# Nanobody edits against the 4-vinyl reductase 4VR

Target, bacterial 4-vinyl reductase 4VR (possibly a single domain): MTSVEAFRGLHYPNKIGRLCFLSLEEVMGQNGVKALLRLADLHQYLDAYPPNDLKREFPFEAIAAYSVALGTMYGPRGARGLELRAGRVAFSLGLKEFGPLLGMADLALKLMPITMKLKIALNATAQTFDRFSDQASHVEEERGQFVYHITKCSNCISRPEPGPVFYIARGIIEEATAWVSGGRRFAVEQCSCMAQGAPSCSFNIGKEPLE

Starting binder, a 126-residue nanobody (VHH): QVQLVESGGGLVQAGGSLRLSCAVSGRTSSINAVGWFRQAPGKEREFVAGIHLMVGVTYVADSAKGRFTISRDNAKNSVYLQMDSLKPEDTALYYCAATKFVLLSAVLREELYDYWGQGTQVTVSS

Modelled complex:
């Protein structure tokens, strides 16, 4: 038995599930999301997205289900692009929805070195998921990079082809680094996947902006 | 695990001073802020002062501004609350607490604190 199937029955709060569908709606339109929900067999959300609360009722399986369905609808390159953009939108919406808990004194952040800004933004993102959901996430700092680890991963459940394809998470990480740096880009790459036997789904984040 | 031990409480006359200490031990690299909270009899526990360990920014509640100063000694893994110009209203059980949460605003949010000390009593006589 693969260890990723043990993550069935874990949940995100409804608010995160709602943000996922609102983010997809932004990038593919309302009718696109309805088609996606039908294909993913997520009919319970056709009439209403998850409510805007912190009850842990949004199943991990739903993330993998719509991700696989996106691949079916748009092919692998199209789904990748949509998921990356949806991830960026999800971070921006999540910043507003979790703002009091993620709220930062903008002035204090503007006075910090860029490496410290990255460290705070990446850790805050991981800690938000770790504190408010069943997704276990944390950040390690290395000499030239940060490593964002997901150790209870939703995207790996029942995928037809395992691989480092958690693009909505990559998009969230990319937008977090852009937000804290005033729009600078940083290298972000998924370097491991639990569906392939790794101990975590992990993302490398370069400390130097791309130019 | 992280352990927090308060010391330095006691009885003092109004206008006097006390210095509270919070010794932090265990996995100290996992925490990002230390805060002082206090609870007077019959009242809700409230934030007094806090320090973000990564950035060094300090916060002091309005009721204590200008009178209380929070500081740290990294070599001793300790955080201090210097309390000057004490008033009878400052009488309370003072708790040291620590959070793993990295955000600056978490310093102010009691619900985000993961580790708590047992408290040290401060009594200010008139």
């Amino acid at each position: 038995m693969t260890s990723v199937e043990a993550f069935r029955g874990l949940h995100y709060p409804n608010k995160i599930g709602r943000l996922c569908f609102l983010s997809l709606e932004e990038v593919m339109g309302q009718n696109g999301v309805k088609a996606l929900l039908r294909l993913a067999d997520l009919h319970q959300y056709l009439d209403a997205y998850p409510p805007n609360d912190l009850k842990r009722e949004f199943p991990f399986e739903a993330i993998a289900a719509y991700s696989v369905a996106l691949g079916t609808m748009y092919g692998p390159r199209g789904a990748r692009g949509l998921e990356l953009r949806a991830g960026r939108v999800a971070f921006s919406l999540g910043l507003k929805e979790f703002g009091p808990l993620l709220g930062m004194a903008d002035l204090a952040l503007k006075l910090m070195p860029i490496t410290m800004k990255l460290k705070i933004a990446l850790n805050a993102t991981a800690q938000t998921f770790d504190r408010f959901s069943d997704q276990a996430s944390h950040v390690e700092e290395e000499r030239g990079q940060f490593v964002y680890h997901i150790t209870k991963c939703s995207n790996c459940i029942s995928r037809p082809e395992p691989g480092p394809v958690f693009y909505i998470a990559r998009g969230i990480i990319e937008e977090a680094t852009a937000w804290v740096s005033g729009g600078r880009r940083f290298a972000v790459e998924q370097c491991s996947c639990m569906a392939q036997g790794a101990p975590s789904c992990s993302f490398n984040i370069g400390k130097e902006p791309l130019e | 695990q992280v352990q927090l031990v308060e010391s330095g409480g006691g009885l003092v006359q109004a206008g006097g001073s006390l210095r509270l200490s919070c010794a932090v031990s265990g996995r100290t690299s996992s925490i990002n802020a230390v805060g002082w909270f206090r609870q007077a009899p019959g009242k809700e526990r409230e934030f007094v002062a806090g320090i973000h360990l990564m950035v060094g920014v300090t916060y002091v509640a309005d009721s204590a501004k200008g009178r209380f100063t929070i500081s740290r000694d990294n070599a001793k893994n300790s955080v201090y609350l210097q309390m000057d110009s004490l008033k009878p209203e400052d009488t309370a059980l003072y708790y040291c607490a620590a959070t793993k949460f990295v955000l600056l605003s978490a310093v102010l949010r009691e619900e985000l604190y993961d580790y708590w000390g047992q408290g040290t009593q401060v009594t200010v006589s008139s």

The site is largely helical. The binder's CDR2 meets target Met112, Met116, Lys119 and Ile120, while CDR3 covers target Leu101, Leu102 and the helix face from Ile120 to Arg131. Numbering is sequential along each chain and follows no antibody scheme.

Nothing here is measured in a lab: structures and effects alike come from computer prediction. Each mutant carries edits to the binder and is compared with the template, the best design so far.

## 1. Asn32 to Lys, Phe101 to Tyr, Asp114 to Leu

Asn32 grazes target Gln127, Phe101 rests against target Gln127 and Arg131, and Asp114 forms a salt bridge with that arginine. The mutant is predicted to weaken binding greatly, and has no reliable pose. Leucine cannot form the bridge, a plausible cost, though the edits are not separated.

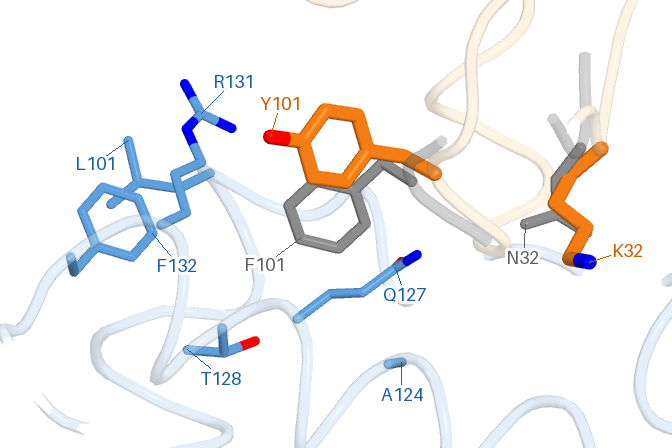
Phe101 to Tyr and Asn32 to Lys near target Gln127 and Arg131, with old side chains gray, new ones orange and target residues blue. These views use one predicted model apiece and draw its polar contacts as dashes; the discussion ignores those that don't recur across predictions.

## 2. Val55 to Met, Phe101 to Met

Val55, in CDR2, leans on target Met112, and Phe101 lies against target Gln127 and Arg131. Together the edits are predicted to weaken binding. Both keep their positions nonpolar, and without a trustworthy pose the contacts offer no explanation.

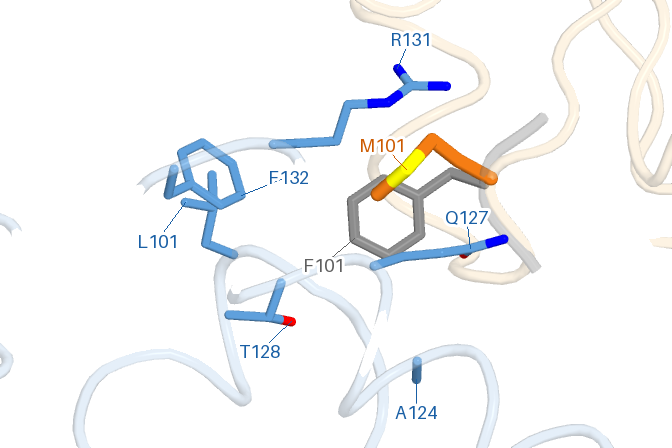
Phe101 to Met beside target Gln127, Thr128 and Arg131.

## 3. Val55 to Leu, Phe101 to Tyr

The same residues change: Val55 at target Met112, and Phe101 at target Gln127 and Arg131. This pair is predicted to weaken binding sharply. The model cannot place the binder with confidence. Tyr101 is shared with mutant 1, so its added hydroxyl may be unwelcome.

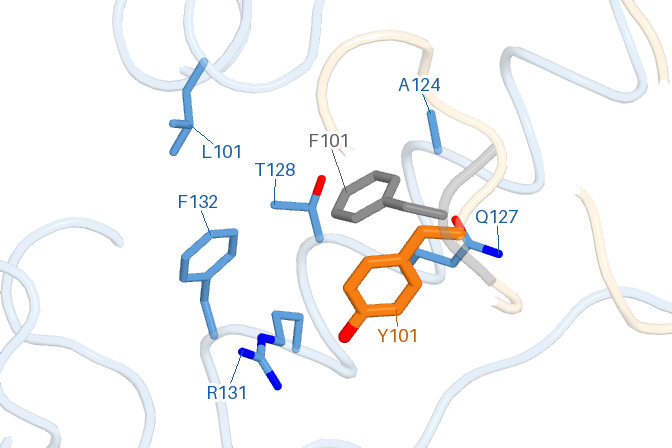
Phe101 to Tyr with target Ala124, Gln127 and Arg131.

## 4. Val55 to Met, Leu104 to Pro

Val55 contacts target Met112, while Leu104, in CDR3, only brushes target Ala105 and Ala108. Predicted binding is about unchanged, and the template stays. The longer Met55 keeps target Met112 and reaches Ala108, Leu109 and Ile120, and Pro104 meets target Asp106. Broader contact does not by itself bring a gain.

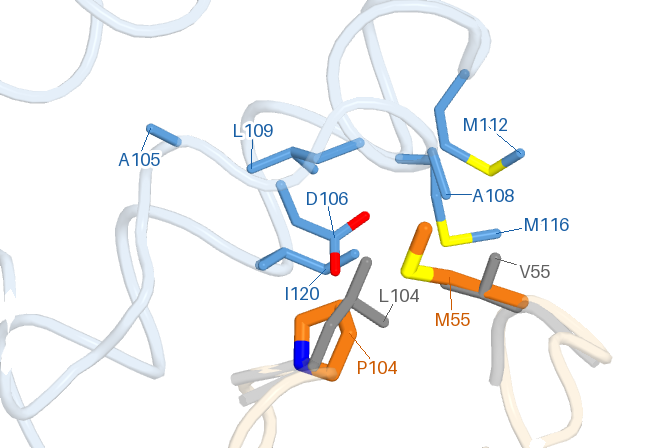
Val55 to Met and Leu104 to Pro among target Asp106, Ala108, Leu109 and Met112.

## 5. Phe101 to Ile, Leu103 to Met, Asp114 to Ser

Phe101 and Asp114 both engage target Arg131, and Leu103 sits against the nonpolar target residues Leu101, Leu102 and Ala124. The trio is predicted to weaken binding. No dependable pose emerges. As in mutant 1, the charge that pairs with the arginine is gone, which may contribute.

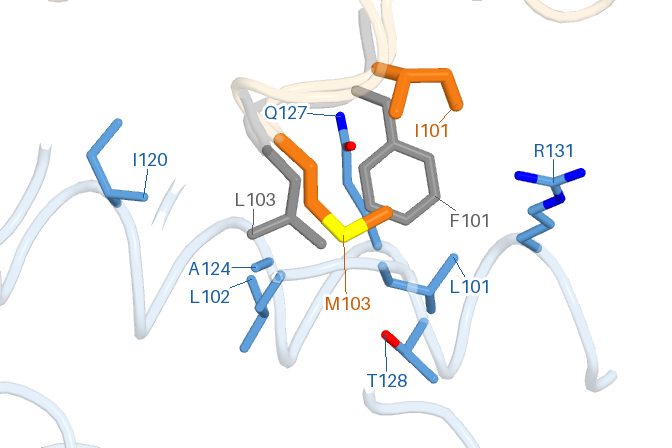
Leu103 to Met and Phe101 to Ile near target Leu102, Ala124 and Arg131.

## 6. Ala33 to Asn, Val102 to Ile, Glu110 to Pro

Ala33 and Glu110 make no lasting target contact. Val102 nestles against target Ile120, Asn123, Ala124 and Gln127, with a backbone hydrogen bond to the last. The edits leave predicted binding essentially level and are not kept.

Ile102 preserves those contacts, Asn33 and Pro110 stay clear of the target, and Phe101 picks up target Thr128. Position 102 apparently has room for a slightly larger branched hydrocarbon.

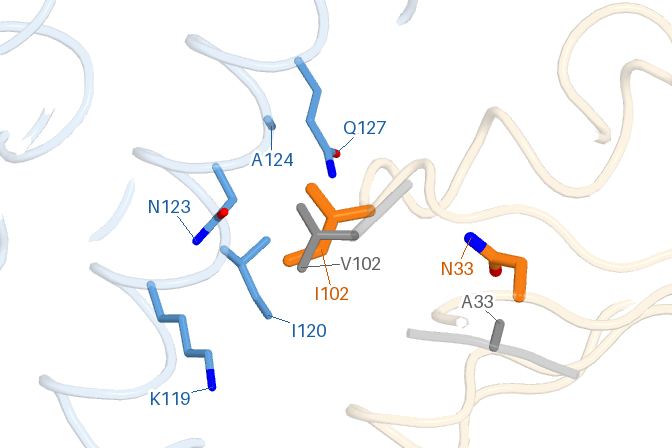
Val102 to Ile and Ala33 to Asn with target Ile120, Asn123, Ala124 and Gln127.

## 7. Phe101 to Tyr, Arg109 to Leu

Phe101 lies along target Gln127 and Arg131, and Arg109 skims target Pro100 and Leu101. This mutant is predicted to weaken binding, and its placement is uncertain. Tyr101 again accompanies a loss, which casts suspicion on it, although it never appears alone.

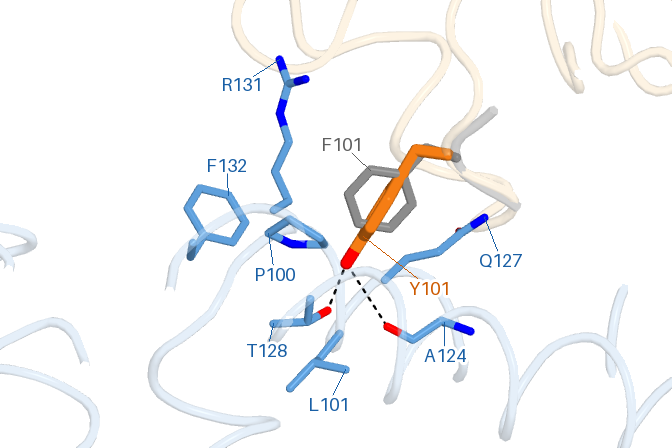
Phe101 to Tyr near target Leu101, Gln127 and Arg131.

## 8. Val55 to Met, Phe101 to Met, Leu104 to Pro

Val55 touches target Met112, Phe101 covers target Gln127 and Arg131, and Leu104 grazes target Ala105 and Ala108. The combination is predicted to strengthen binding and becomes the template.

Met55 now spans target Asp106, Ala108, Leu109 and Ile120. Met101 keeps the phenylalanine's partners, and Pro104 lightly meets target Leu102 and Gly103. Adding Pro104 to mutant 2, or Met101 to mutant 4, gives this design, so the edits seem to depend on one another. Proline may restrain CDR3 in a shape that suits the flexible methionine.

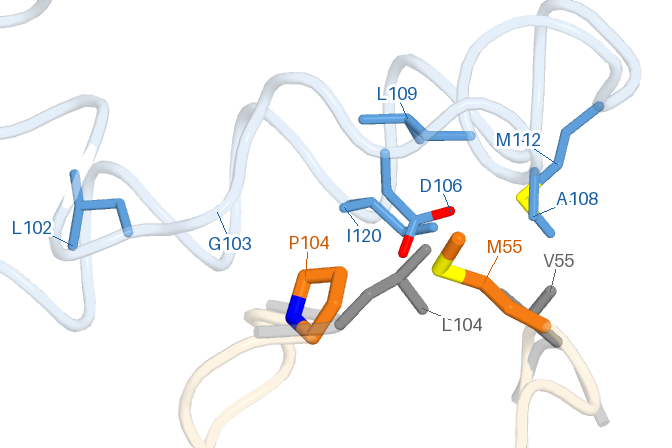
Val55 to Met and Leu104 to Pro with target Leu102, Asp106, Leu109 and Ile120.

## 9. Pro104 to Asp, Ser105 to Glu

Pro104 skims target Leu102 and Gly103. Ser105 hydrogen-bonds to the backbone of target Leu101 and rests against target Leu102. The pair is predicted to weaken binding severely, leaving no credible pose. Adjacent acids probably suit neither these leucines nor the nearby target Asp106.

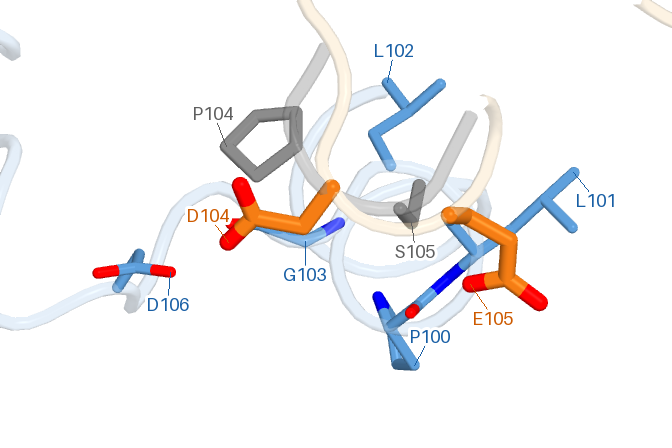
Pro104 to Asp and Ser105 to Glu, overlaid on the template's pose, near target Leu101, Leu102 and Asp106.

## 10. Ser105 to Val, Leu112 to Asp

Ser105 contacts target Leu101 and Leu102, and the backbone of Leu112 hydrogen-bonds to target Arg131. These edits are predicted to weaken binding by a wide margin.

The binder shifts and Val105 has no stable contact. Asp112 gains a salt bridge with target Arg131, but binder Arg109 comes close to that like charge. Lys100 loses its bond to target Gln127, and Met101 leaves Arg131. The new bridge apparently cannot offset the rearrangement.

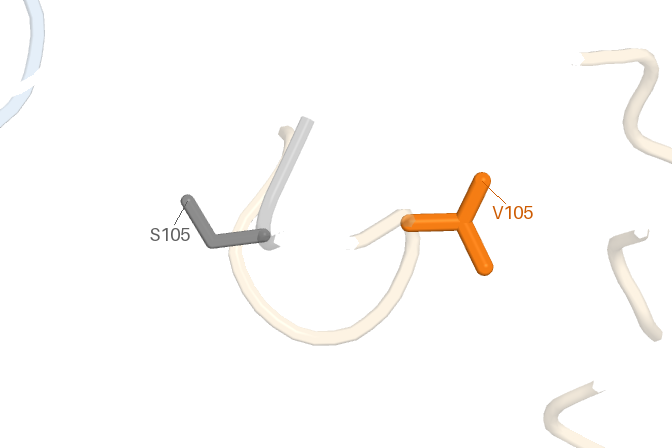
Ser105 to Val, with the old binder overlaid on the new pose and no target residue near enough to draw.

## 11. Ser105 to Gly, Glu111 to His

Ser105 bonds to the backbone of target Leu101, while Glu111 only brushes target Arg131. The mutant is predicted to strengthen binding and takes over as template.

The pose moves, leaving Gly105 in light contact with target Leu102, Gly103 and Asp106, and His111 grazing target Leu101. These faint contacts do not explain the gain. Glycine may let CDR3 settle closer than the bulkier residues tried there.

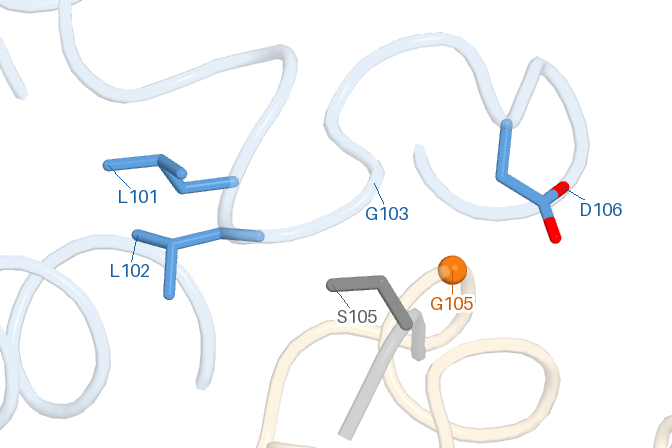
Ser105 to Gly beside target Leu101, Leu102, Gly103 and Asp106.

## 12. Met54 to Ile, Asp114 to Ala

Met54 lies across target Met116, Lys119 and Ile120, and Asp114 pairs with target Arg131. The change is predicted to weaken binding heavily, and no pose is convincing. Isoleucine has less reach than methionine and alanine cannot form the bridge, so either could be responsible.

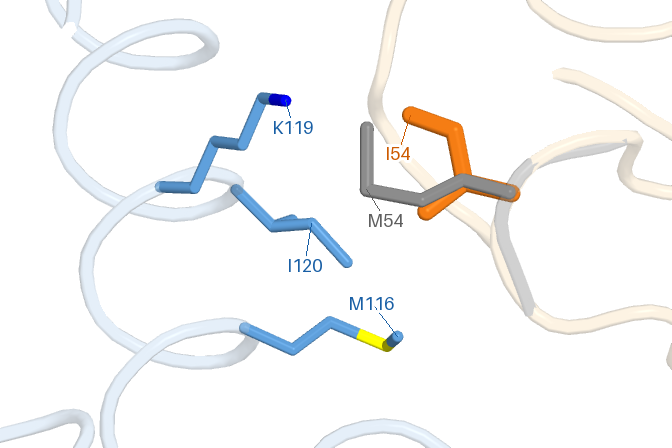
Met54 to Ile, overlaid on the template's pose, with target Met116, Lys119 and Ile120.

## 13. Gly56 to Asp, His111 to Glu

Gly56, in CDR2, has no persistent target contact, and His111 skims target Leu101. The edits, one restoring the original Glu111, are predicted to strengthen binding. This mutant is the new template.

The binder shifts again, bringing Asp56 just within reach of target Lys110 and Glu111 of target Arg131. Met55 leaves target Ala108, Met112 and Ile120 for Asp106 and Leu107, and gains a backbone hydrogen bond to Lys110. Placing acids near basic residues may favor this pose, though neither forms a salt bridge.

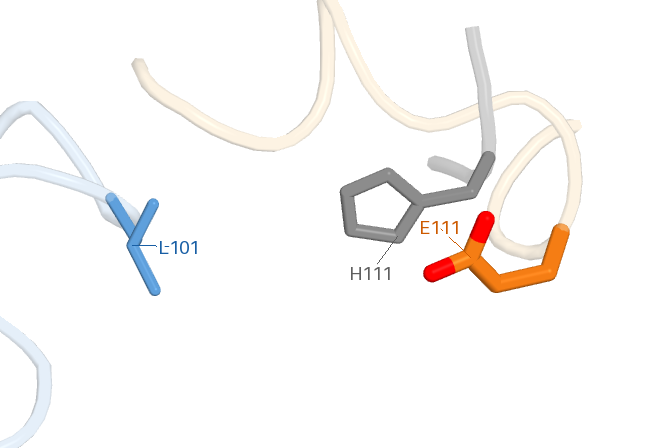
His111 to Glu with target Leu101.

## 14. Asp56 to Ala, Leu103 to Gln, Asp114 to Gly

Asp56 grazes target Lys110, Leu103 fits against target Leu102, Met104 and Ala124, and Asp114 bridges to target Arg131. This set is predicted to weaken binding markedly.

Ala56 and Gly114 lose contact, and Met55 slips back to target Ile120, giving up its bond to Lys110. Gln103 hydrogen-bonds to target Thr128 and the Ala124 backbone but loses Met104. The new bonds seemingly fail to repay the lost charges and nonpolar contact.

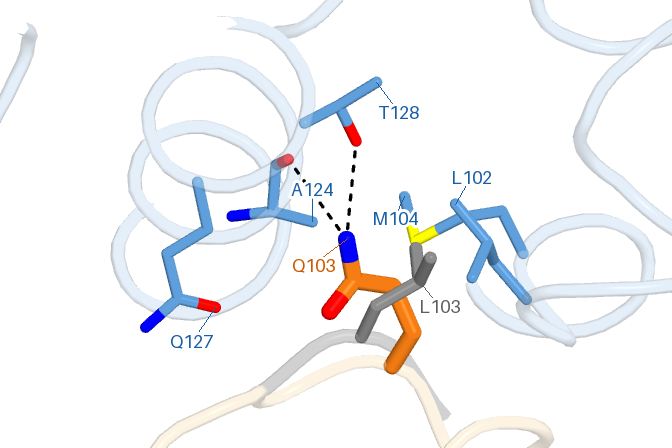
Leu103 to Gln among target Leu102, Met104, Ala124 and Thr128.

## 15. Tyr59 to Arg, Leu112 to Tyr

Tyr59 hydrogen-bonds to target Asp106. Leu112 rests against target Phe132, with a backbone bond to Arg131. The two edits are predicted to weaken binding greatly.

Tyr112 keeps its contacts and adds target Leu101. Arg59 forms no bridge to target Asp106 and merely brushes Gly103 and Met104. Met54 loses target Lys119 and Val57 loses target Lys110, suggesting that the trouble lies in a loosened CDR2.

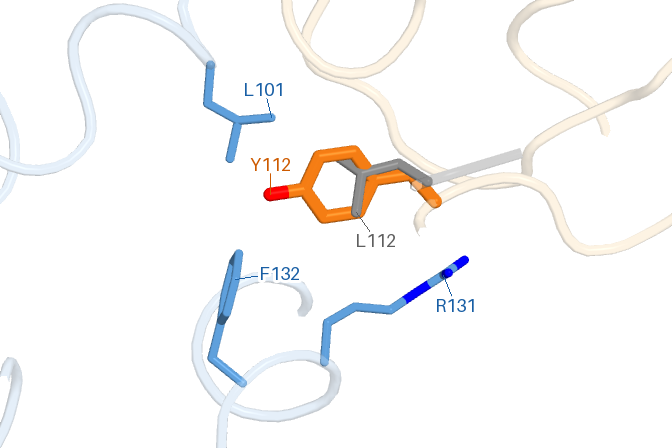
Leu112 to Tyr with target Leu101, Arg131 and Phe132.

## 16. Asn32 to Ile, Asp56 to Tyr, Met101 to Ser

Asn32 and Asp56 lightly touch target Gln127 and Lys110 respectively, and Met101 lies along target Gln127 and Arg131. The mutant is predicted to weaken binding sharply and cannot be placed reliably. Serine is probably too short to cover those side chains, and losing the acid at 56 may also matter.

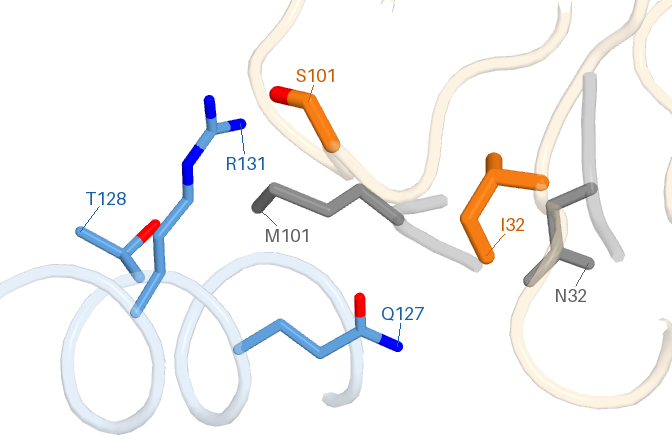
Met101 to Ser and Asn32 to Ile near target Gln127, Thr128 and Arg131.

## 17. Val102 to Trp, Glu111 to Trp, Leu112 to Asp

Val102 sits against target Ile120, Asn123 and Ala124, Glu111 skims target Arg131, and Leu112 meets target Phe132. Together these are predicted to weaken binding severely, with no settled pose. Tryptophan may overfill a spot that accepts valine or isoleucine, and aspartate is a poor partner for an aromatic ring.

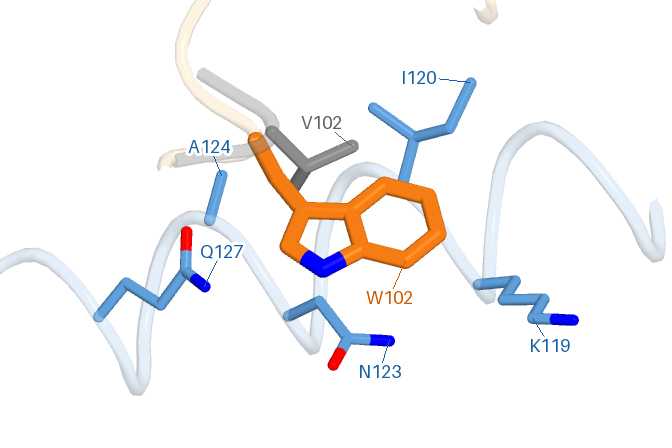
Val102 to Trp beside target Ile120, Asn123, Ala124 and Gln127.

## 18. Tyr59 to His, Val102 to Gln, Leu103 to Val

Tyr59 bonds to target Asp106, Val102 covers target Ile120, Asn123 and Ala124, and Leu103 meets target Leu102, Met104 and Ala124. The edits are predicted to weaken binding substantially.

His59 loses contact. Gln102 keeps target Asn123 and the backbone bond to Gln127 but gives up Ile120 and Ala124, while the shorter Val103 misses target Met104. The lost hydrogen bond and thinner nonpolar contact probably both count.

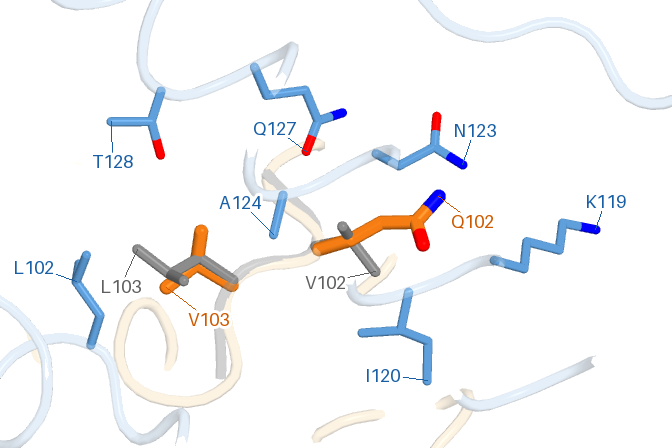
Val102 to Gln and Leu103 to Val with target Leu102, Ile120, Asn123 and Ala124.

## The best design

Mutant 13 is the best overall: QVQLVESGGGLVQAGGSLRLSCAVSGRTSSINAVGWFRQAPGKEREFVAGIHLMMDVTYVADSAKGRFTISRDNAKNSVYLQMDSLKPEDTALYYCAATKMVLPGAVLREELYDYWGQGTQVTVSS

It carries Val55 to Met, Gly56 to Asp, Phe101 to Met, Leu104 to Pro and Ser105 to Gly. Its interface is modelled with confidence, and it is predicted to bind far more strongly than the starting nanobody.

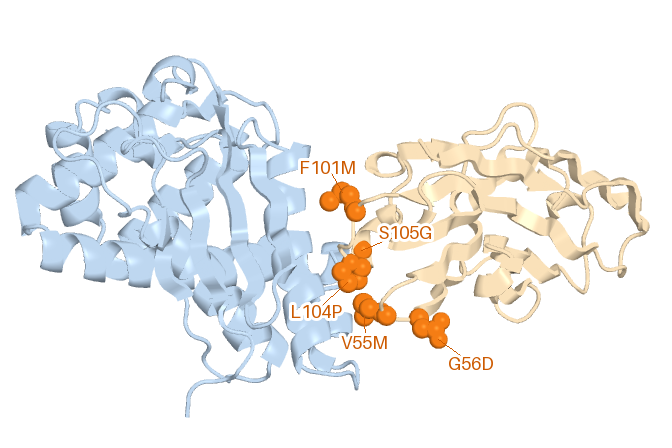
The final complex, with the target pale blue, the binder pale orange and side chains that differ from the start as orange spheres.

## What the predictions favor

Because edits come in groups, these preferences are inferences. In CDR3, the predictions favor a compact hydrocarbon, Val or Ile, at 102 against target Ile120 and Ala124, and Leu103 reaching target Leu102 and Met104. Backbone bonds from binder 100 and 102 hold target Gln127. Met101 suits target Gln127 and Arg131 when accompanied by Met55 and Pro104. Gly105 bonds backbone to backbone with target Leu102, Leu112 covers target Phe132, and Asp114 pairs with target Arg131.

In CDR2, they favor long nonpolar side chains: Met54 against target Lys119 and Ile120, and Met55 against target Asp106, Leu107 and Lys110. Val57 and an acid at 56 sit by target Lys110, and Tyr59 hydrogen-bonds to target Asp106.

They disfavor removing Asp114 or Tyr59, Tyr or Ser at 101, bulky or polar residues at 102, Gln or Val at 103, and acids at 104, 105 or 112.